User: The target is the N-acetylmuramoyl-L-alanine amidase AmiB from Enterobacterales.

Target sequence: MINRVKSWLMAATVLFCAQTGAATLSDIQVSNGDNQARITFSFMGDPEYAFSQDDKRSVALDIKQTGVIKGLPLQFSGNNLVHSIRSGTPKDNQSLRLVVDLTQNGKTRAVKQQNGANYMVIFTINADARRRLHHHR

Starting nanobody, numbered sequentially along the chain: EVQLVESGGGLVQAGGSLRLSCAASGSTFSDSTLGWYRQAPGKQRVVVASIFDDGGTLYSNSVKGRFTISRDNAKNTVYLQMNSLKPEDTAVYYCWLQEDINNEYWGQGTQVTVSS

Folding the sequences together gives this model.
Amino acid sequence: MINRVKSWLMAATVLFCAQTGAATLSDIQVSNGDNQARITFSFMGDPEYAFSQDDKRSVALDIKQTGVIKGLPLQFSGNNLVHSIRSGTPKDNQSLRLVVDLTQNGKTRAVKQQNGANYMVIFTINADARRRLHHHR
Amino acid sequence: EVQLVESGGGLVQAGGSLRLSCAASGSTFSDSTLGWYRQAPGKQRVVVASIFDDGGTLYSNSVKGRFTISRDNAKNTVYLQMNSLKPEDTAVYYCWLQEDINNEYWGQGTQVTVSS
Repeated sequence: MINRVKSWLMAATVLFCAQTGAATLSDIQVSNGDNQARITFSFMGDPEYAFSQDDKRSVALDIKQTGVIKGLPLQFSGNNLVHSIRSGTPKDNQSLRLVVDLTQNGKTRAVKQQNGANYMVIFTINADARRRLHHHR
Repeated sequence: EVQLVESGGGLVQAGGSLRLSCAASGSTFSDSTLGWYRQAPGKQRVVVASIFDDGGTLYSNSVKGRFTISRDNAKNTVYLQMNSLKPEDTAVYYCWLQEDINNEYWGQGTQVTVSS
């Protein structure tokens, strides 16, 4: 299931937190298919992040943010390319790590979208083998 | 090596239009995500528009409704149609191609100048 931002109350103290410049992951939305998936990570503020894919069955997003990411893990049926999104071992005590696990080998692309003070990081993940079997030359 | 060559930049009056083109070589273009970024003087390079391998598009709010990104996989070319141009659109525009999160490529940039 898609998780929405929980328990953000619109109060003056919330506005002070946004003015500190620290980015905060606020939402994760998943569009999940059997050979392609799209994951949108929404942030309040401009995130400091890195991503990596050391093997073809997972991809990691590291965010410079303290605290915890609520609502993880996200789990999906085995018919979907994304199996789960979970917390991983942080690189240091000022960062958080999310790990996207795949049901098969996949290639990940990522774009950053800015809309004013809000940002999104969008993963597009394609299964390796299924797209290429339809074209022979 | 992947190479990206932009064209179509120039000087235009506010309210005018330009079409940017970016020809790619040395890549698996049809499997790649393409985009346009821009950098105004003294500012960071920021995304303007992206187009995914399935043809889906994303736009920054500042250009939505005015700019259109498109791709022609047969010609290995990505386009940016820029309409209703404003002085704040003045920037160097960069073509961007991403084969995956570990392999991305940039063009040298093309200047767009919008006079009032």

Advisor: All structures and binding effects here are computed, and none is measured.

User: Would the T33->V variant bind the target better or worse than the starting nanobody?

Advisor: Better, by prediction, so it becomes the incumbent. In CDR1, T33 only grazes the target's R109 and V111, whereas valine rests against R109. Replacing a hydroxyl with a methyl probably suits the nonpolar stem of that arginine. The gain comes even though binder E99 loses its backbone hydrogen bond to R109.

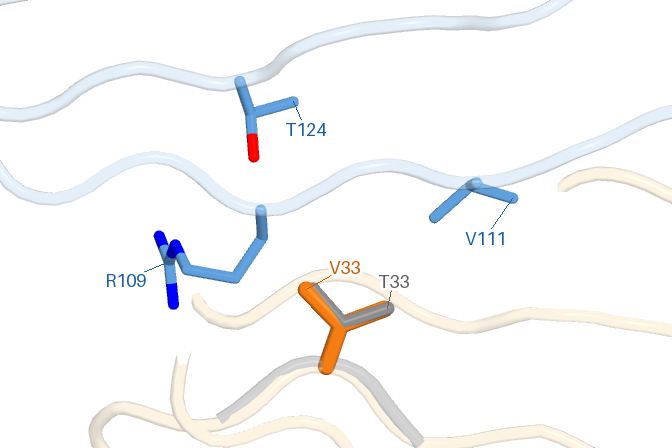
T33->V near target R109, V111 and T124, with the old side chain in gray (overlaid on the new pose), the new one in orange and target residues in blue. In every panel, a dashed line is a polar contact in that particular model; only those that persist from model to model count as bonds in the text.

User: Assess whether N102->R damages binding to the target.

Advisor: It does; predicted binding suffers badly, and the incumbent stays. N102, in CDR3, makes only glancing contact with target Q53. With arginine there is no reliable model of the complex, so no new contacts can be read. A long, charged side chain may be hard to accommodate here.

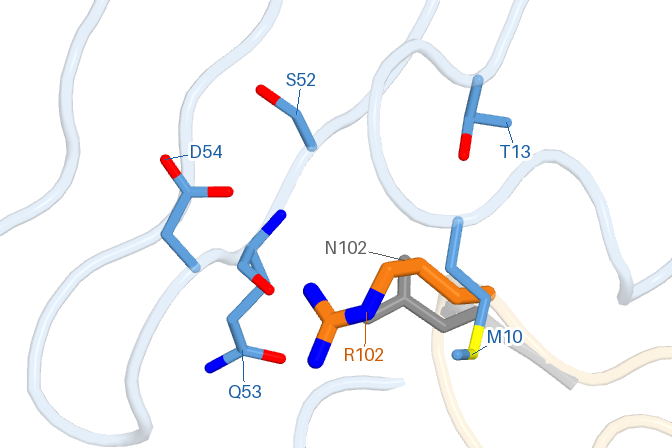
N102->R overlaid on the earlier pose, near target S52, Q53 and D54.

User: Verdict on N102->F?

Advisor: Beneficial in the predictions, and it joins V33 in the incumbent. Where asparagine hardly reaches target Q53, phenylalanine lies along F51, S52 and Q53. The ring plausibly helps by covering this stretch and meeting another aromatic side chain. Elsewhere, binder S50 gains contact with target V111, and binder D54 forms a salt bridge with target R38.

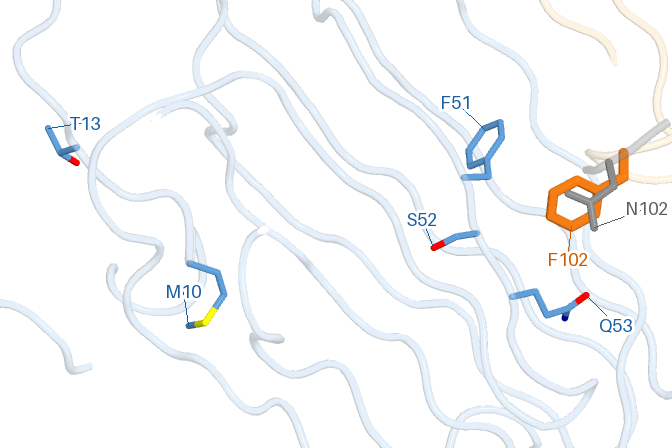
N102->F beside target F51, S52 and Q53.

User: Is binding to the target worse or better with F102->Y?

Advisor: Much worse, as modelled, so F102 stays. Tyrosine still touches target Q53 and hydrogen bonds to its backbone, but gives up the contacts with F51 and S52. Satisfying the added hydroxyl may draw the ring out of position, with the new bond a poor replacement for the lost packing.

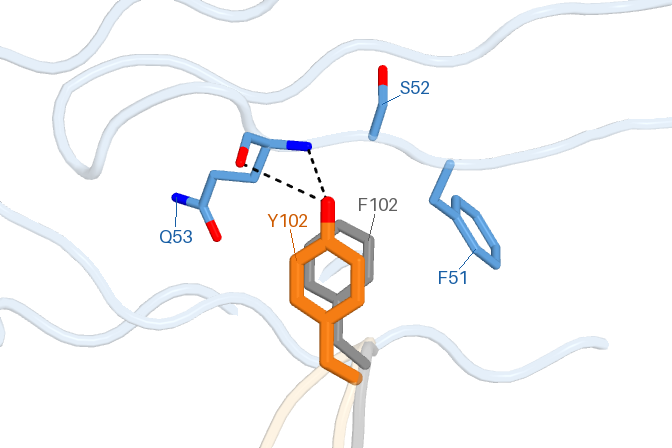
F102->Y beside target F51, S52 and Q53.

User: F52->L: keep or toss, binding-wise?

Advisor: Either. Predicted binding is about the same, and the incumbent retains F52. This CDR2 ring touches target R38, V111 and T124, while leucine reaches only V111. Binder D53 also loses a hydrogen bond to target N126. In exchange, binder L58 meets V111 and binder E99 regains its backbone bond to target R109, which may balance the losses.

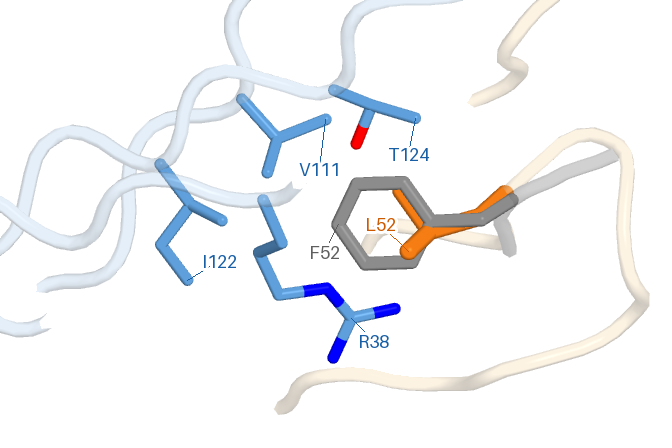
F52->L among target R38, V111, I122 and T124.

User: Suppose someone swapped in D53->T. Would that be an upgrade for binding?

Advisor: No, a predicted downgrade, and it is not carried forward. D53, in CDR2, forms a salt bridge with target R109 and a hydrogen bond with N126; threonine merely brushes R109. Binder D54 loses its bridge to target R38, and binder L58 leaves target Q113. Meanwhile, binder D31 gains bridges to target K107 and R109, and binder E99 gains a backbone bond to R109. With so much shifting, the decline cannot be pinned on any one contact.

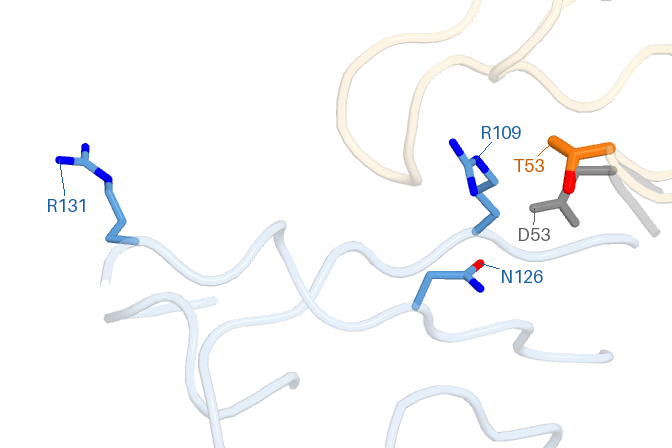
D53->T near target R109, N126 and R131.

User: Would the I101->Y variant bind better or worse than the incumbent?

Advisor: Far worse, according to the prediction, so it is dropped. I101, in CDR3, nestles among target F51, T108, R109 and A110, and its backbone hydrogen bonds to that of T108. Tyrosine yields no trustworthy bound structure. The likely reason is that its ring is too bulky for this niche.

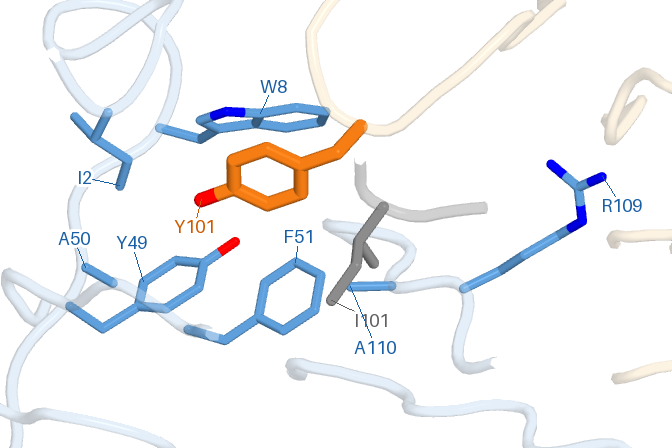
I101->Y near target F51, R109 and A110.

User: Assess whether F102->D damages binding.

Advisor: It does; computed binding falls sharply, and F102 remains. Aspartate holds no stable contact with the target, where the ring covers F51, S52 and Q53. Binder I101 also slips off target R109, and binder L58 off target Q113. A short, charged side chain seems unable to replace that broad nonpolar face.

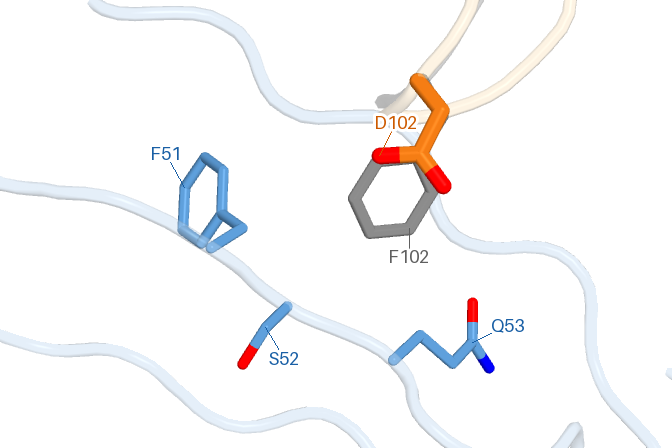
F102->D beside target F51, S52 and Q53.

User: Verdict on I101->V?

Advisor: Predicted to be beneficial, so the incumbent now carries T33->V + N102->F + I101->V. Valine keeps isoleucine's contacts with target F51, T108, R109 and A110, along with the backbone bond to T108. The unchanged contacts don't explain the gain, though a branched hydrophobic side chain with one carbon fewer may fit more easily.

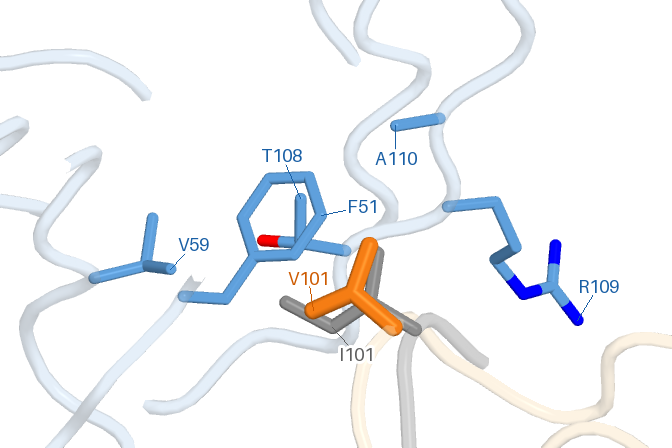
I101->V among target F51, V59, T108, R109 and A110.

User: Is binding worse or better with D53->V?

Advisor: Neither; it is essentially unchanged in the model, and D53 stays. Valine gives up the salt bridge and only skims target R109. Binder D31 picks up bridges to target K107 and R109, and binder N61 makes a backbone-to-backbone bond with target Q114. The bridge from position 53 thus appears dispensable. D31 makes the same move in the threonine variant, however, so it cannot by itself explain why valine is tolerated better.

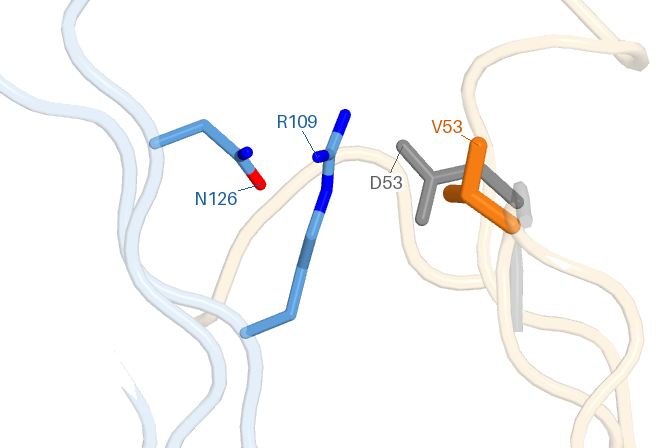
D53->V near target R109 and N126.

User: Y59->S: keep or toss, binding-wise?

Advisor: Either. Binding is expected to be about the same, and the incumbent keeps Y59. This CDR2 residue hydrogen bonds to target Q113 through its own backbone, and serine does likewise. The ring apparently adds little to the interface.

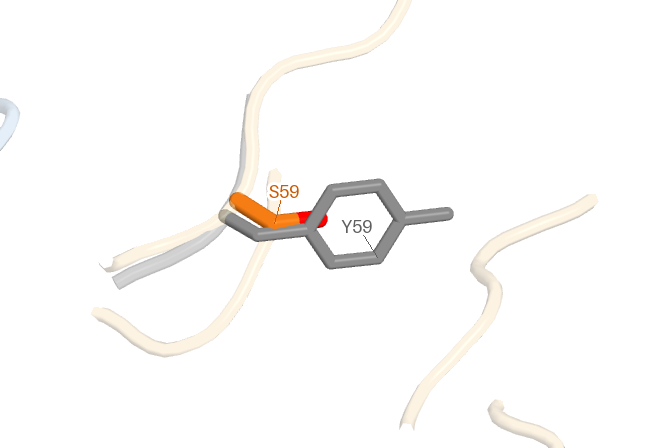
Y59->S, with no target residue close enough to be drawn.

User: Suppose someone swapped in Q98->L. Would that be an upgrade?

Advisor: No, a large predicted downgrade, so Q98 stays. This CDR3 glutamine leans on target R109 and hydrogen bonds to the backbone of A110. Leucine preserves the R109 contact but cannot make the bond. That suggests the amide is what matters, and that a backbone group on the target's strand needs a suitable polar partner.

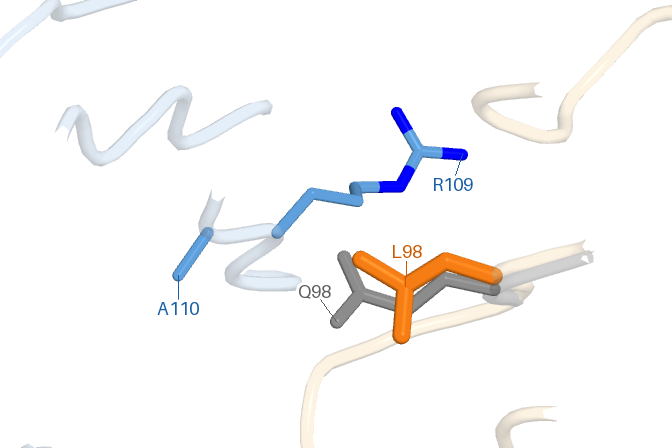
Q98->L beside target R109 and A110.

User: Would the V101->T variant bind better or worse than the incumbent?

Advisor: Far worse in the prediction, and V101 is retained. Valine sits among target F51, T108, R109 and A110, while the threonine variant cannot be placed on the target with confidence. The two side chains are nearly the same shape, so the probable cost is burying a hydroxyl where a methyl fits.

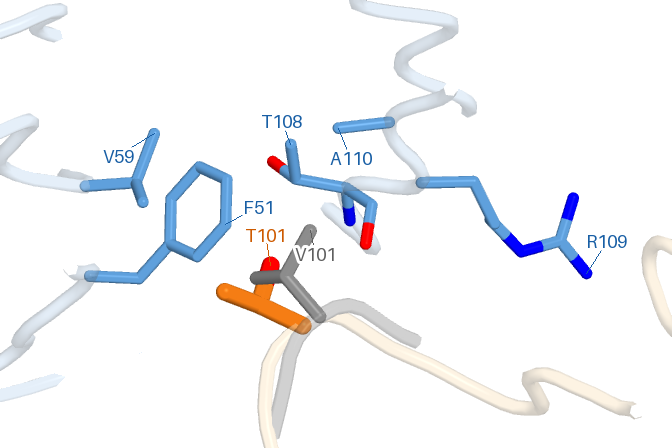
V101->T overlaid on the earlier pose, among target F51, V59, T108, R109 and A110.

User: Assess whether F102->D damages binding now that V101 is present.

Advisor: It does; predicted binding again suffers heavily, and the incumbent stands. Aspartate just grazes target Q53 and leaves F51 and S52 uncovered. Seeing this with either isoleucine or valine next door strengthens the inference that the phenyl ring matters in its own right.

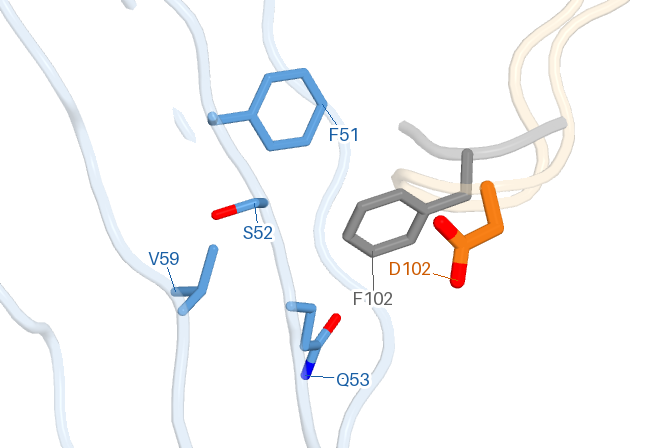
F102->D in the V101 background, near target F51, S52, Q53 and V59.

User: Verdict on V33->Y?

Advisor: Neutral, as computed, so V33 stays. Tyrosine keeps the contact with target R109, reaches V111 and hydrogen bonds to T124. Binder V47 and L58 also gain contact with target K112 and V111, respectively. However, binder F52 loses T124, and binder Y59 loses its backbone bond to target Q113. There seems to be room for a ring, but the gains and losses may cancel.

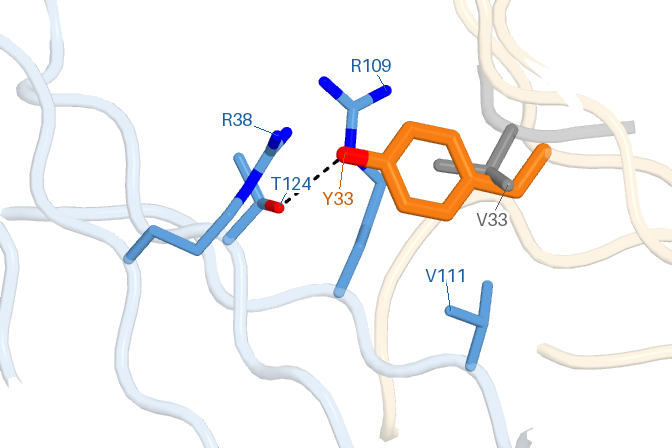
V33->Y among target R38, R109, V111 and T124.

User: Is binding worse or better with S50->D?

Advisor: Much worse, by prediction, and the mutation is discarded. S50, in CDR2, sits against target V111, and with aspartate no dependable binding arrangement emerges. Pressing a charge against this hydrophobic side chain probably costs the carboxylate its water without offering it a partner.

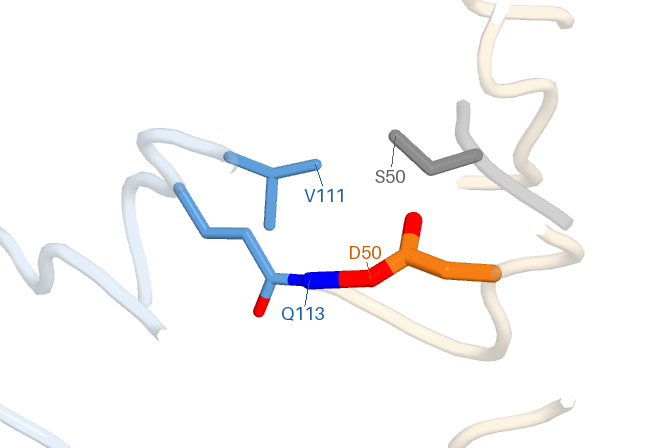
S50->D near target V111 and Q113.

User: S50->E: keep or toss, binding-wise?

Advisor: Toss; predicted binding worsens greatly. Serine's contact with target V111 again gives way to a complex too uncertain to interpret. Extra reach does not rescue the acid, even with target K112 nearby. Charge, added bulk or both could be responsible.

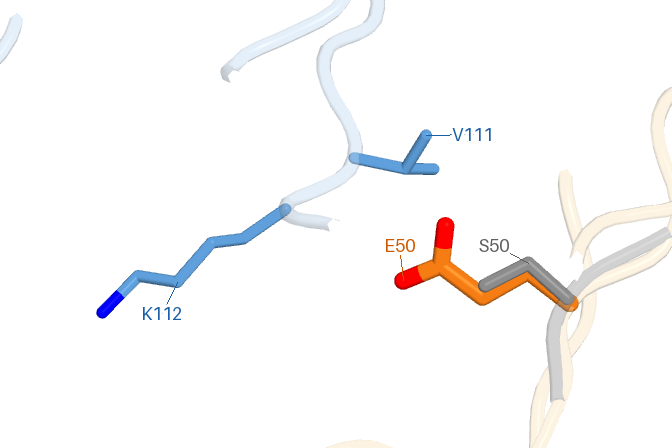
S50->E overlaid on the earlier pose, near target V111 and K112.

User: Suppose someone swapped in Q98->E. Would that be an upgrade?

Advisor: No, a steep downgrade in the model, leaving the incumbent unchanged. Glutamine touches target R109 and bonds to the A110 backbone, whereas glutamate produces no credible complex. It has a similar shape but, like leucine, cannot donate a side-chain hydrogen bond. Both results fit the idea that Q98 donates to a backbone carbonyl, a role that attraction to R109 apparently cannot replace.

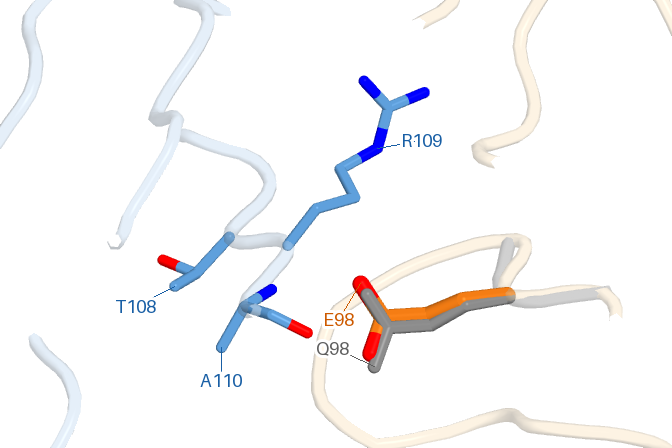
Q98->E overlaid on the earlier pose, near target T108, R109 and A110.

User: Which design is best overall?

Advisor: The one carrying T33->V + I101->V + N102->F. It is predicted to bind far better than the starting nanobody, and its interface is modelled with confidence.

Its sequence: EVQLVESGGGLVQAGGSLRLSCAASGSTFSDSVLGWYRQAPGKQRVVVASIFDDGGTLYSNSVKGRFTISRDNAKNTVYLQMNSLKPEDTAVYYCWLQEDVFNEYWGQGTQVTVSS

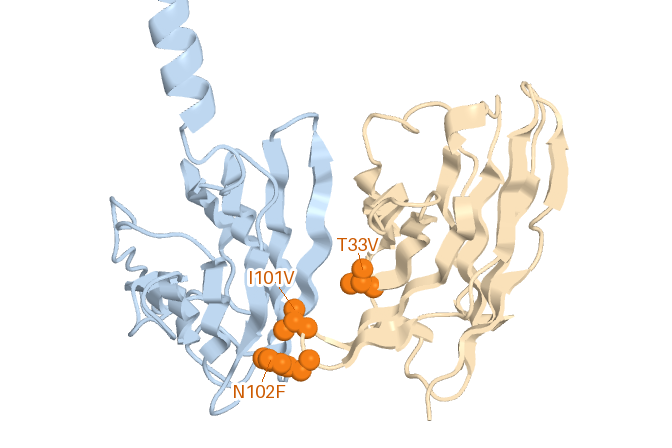
The whole final complex, with the target in pale blue, the binder in pale orange and the side chains that differ from the start as orange spheres.

User: What does this target want from a binder?

Advisor: The predictions favor close packing and backbone hydrogen bonds along the target strand from K107 to N115, plus coverage of its F51 to Q53 stretch.

The binder's CDR3 is especially demanding. Position 98 favors glutamine, whose amide bonds to the backbone of target A110. Position 101 favors a compact hydrophobic residue beside target F51 and T108, with valine ahead of isoleucine. Position 102 favors phenylalanine across target F51, S52 and Q53.

Elsewhere on the binder, valine or tyrosine at 33 lies well against target R109, and small, neutral serine at 50 suits target V111. Binder W96, L58, D100 and N61 also contact the strand region, but no variant tests them. There is more freedom at binder 52, which accepts leucine, and at 59, which accepts serine. Position 53 accepts valine, though threonine does worse.

The predictions argue against leucine or glutamate at 98, a large ring or a hydroxyl at 101, and a charge or tyrosine at 102. They also disfavor acids at 50, so the target's many arginines and lysines are not enough reason to add negative charge.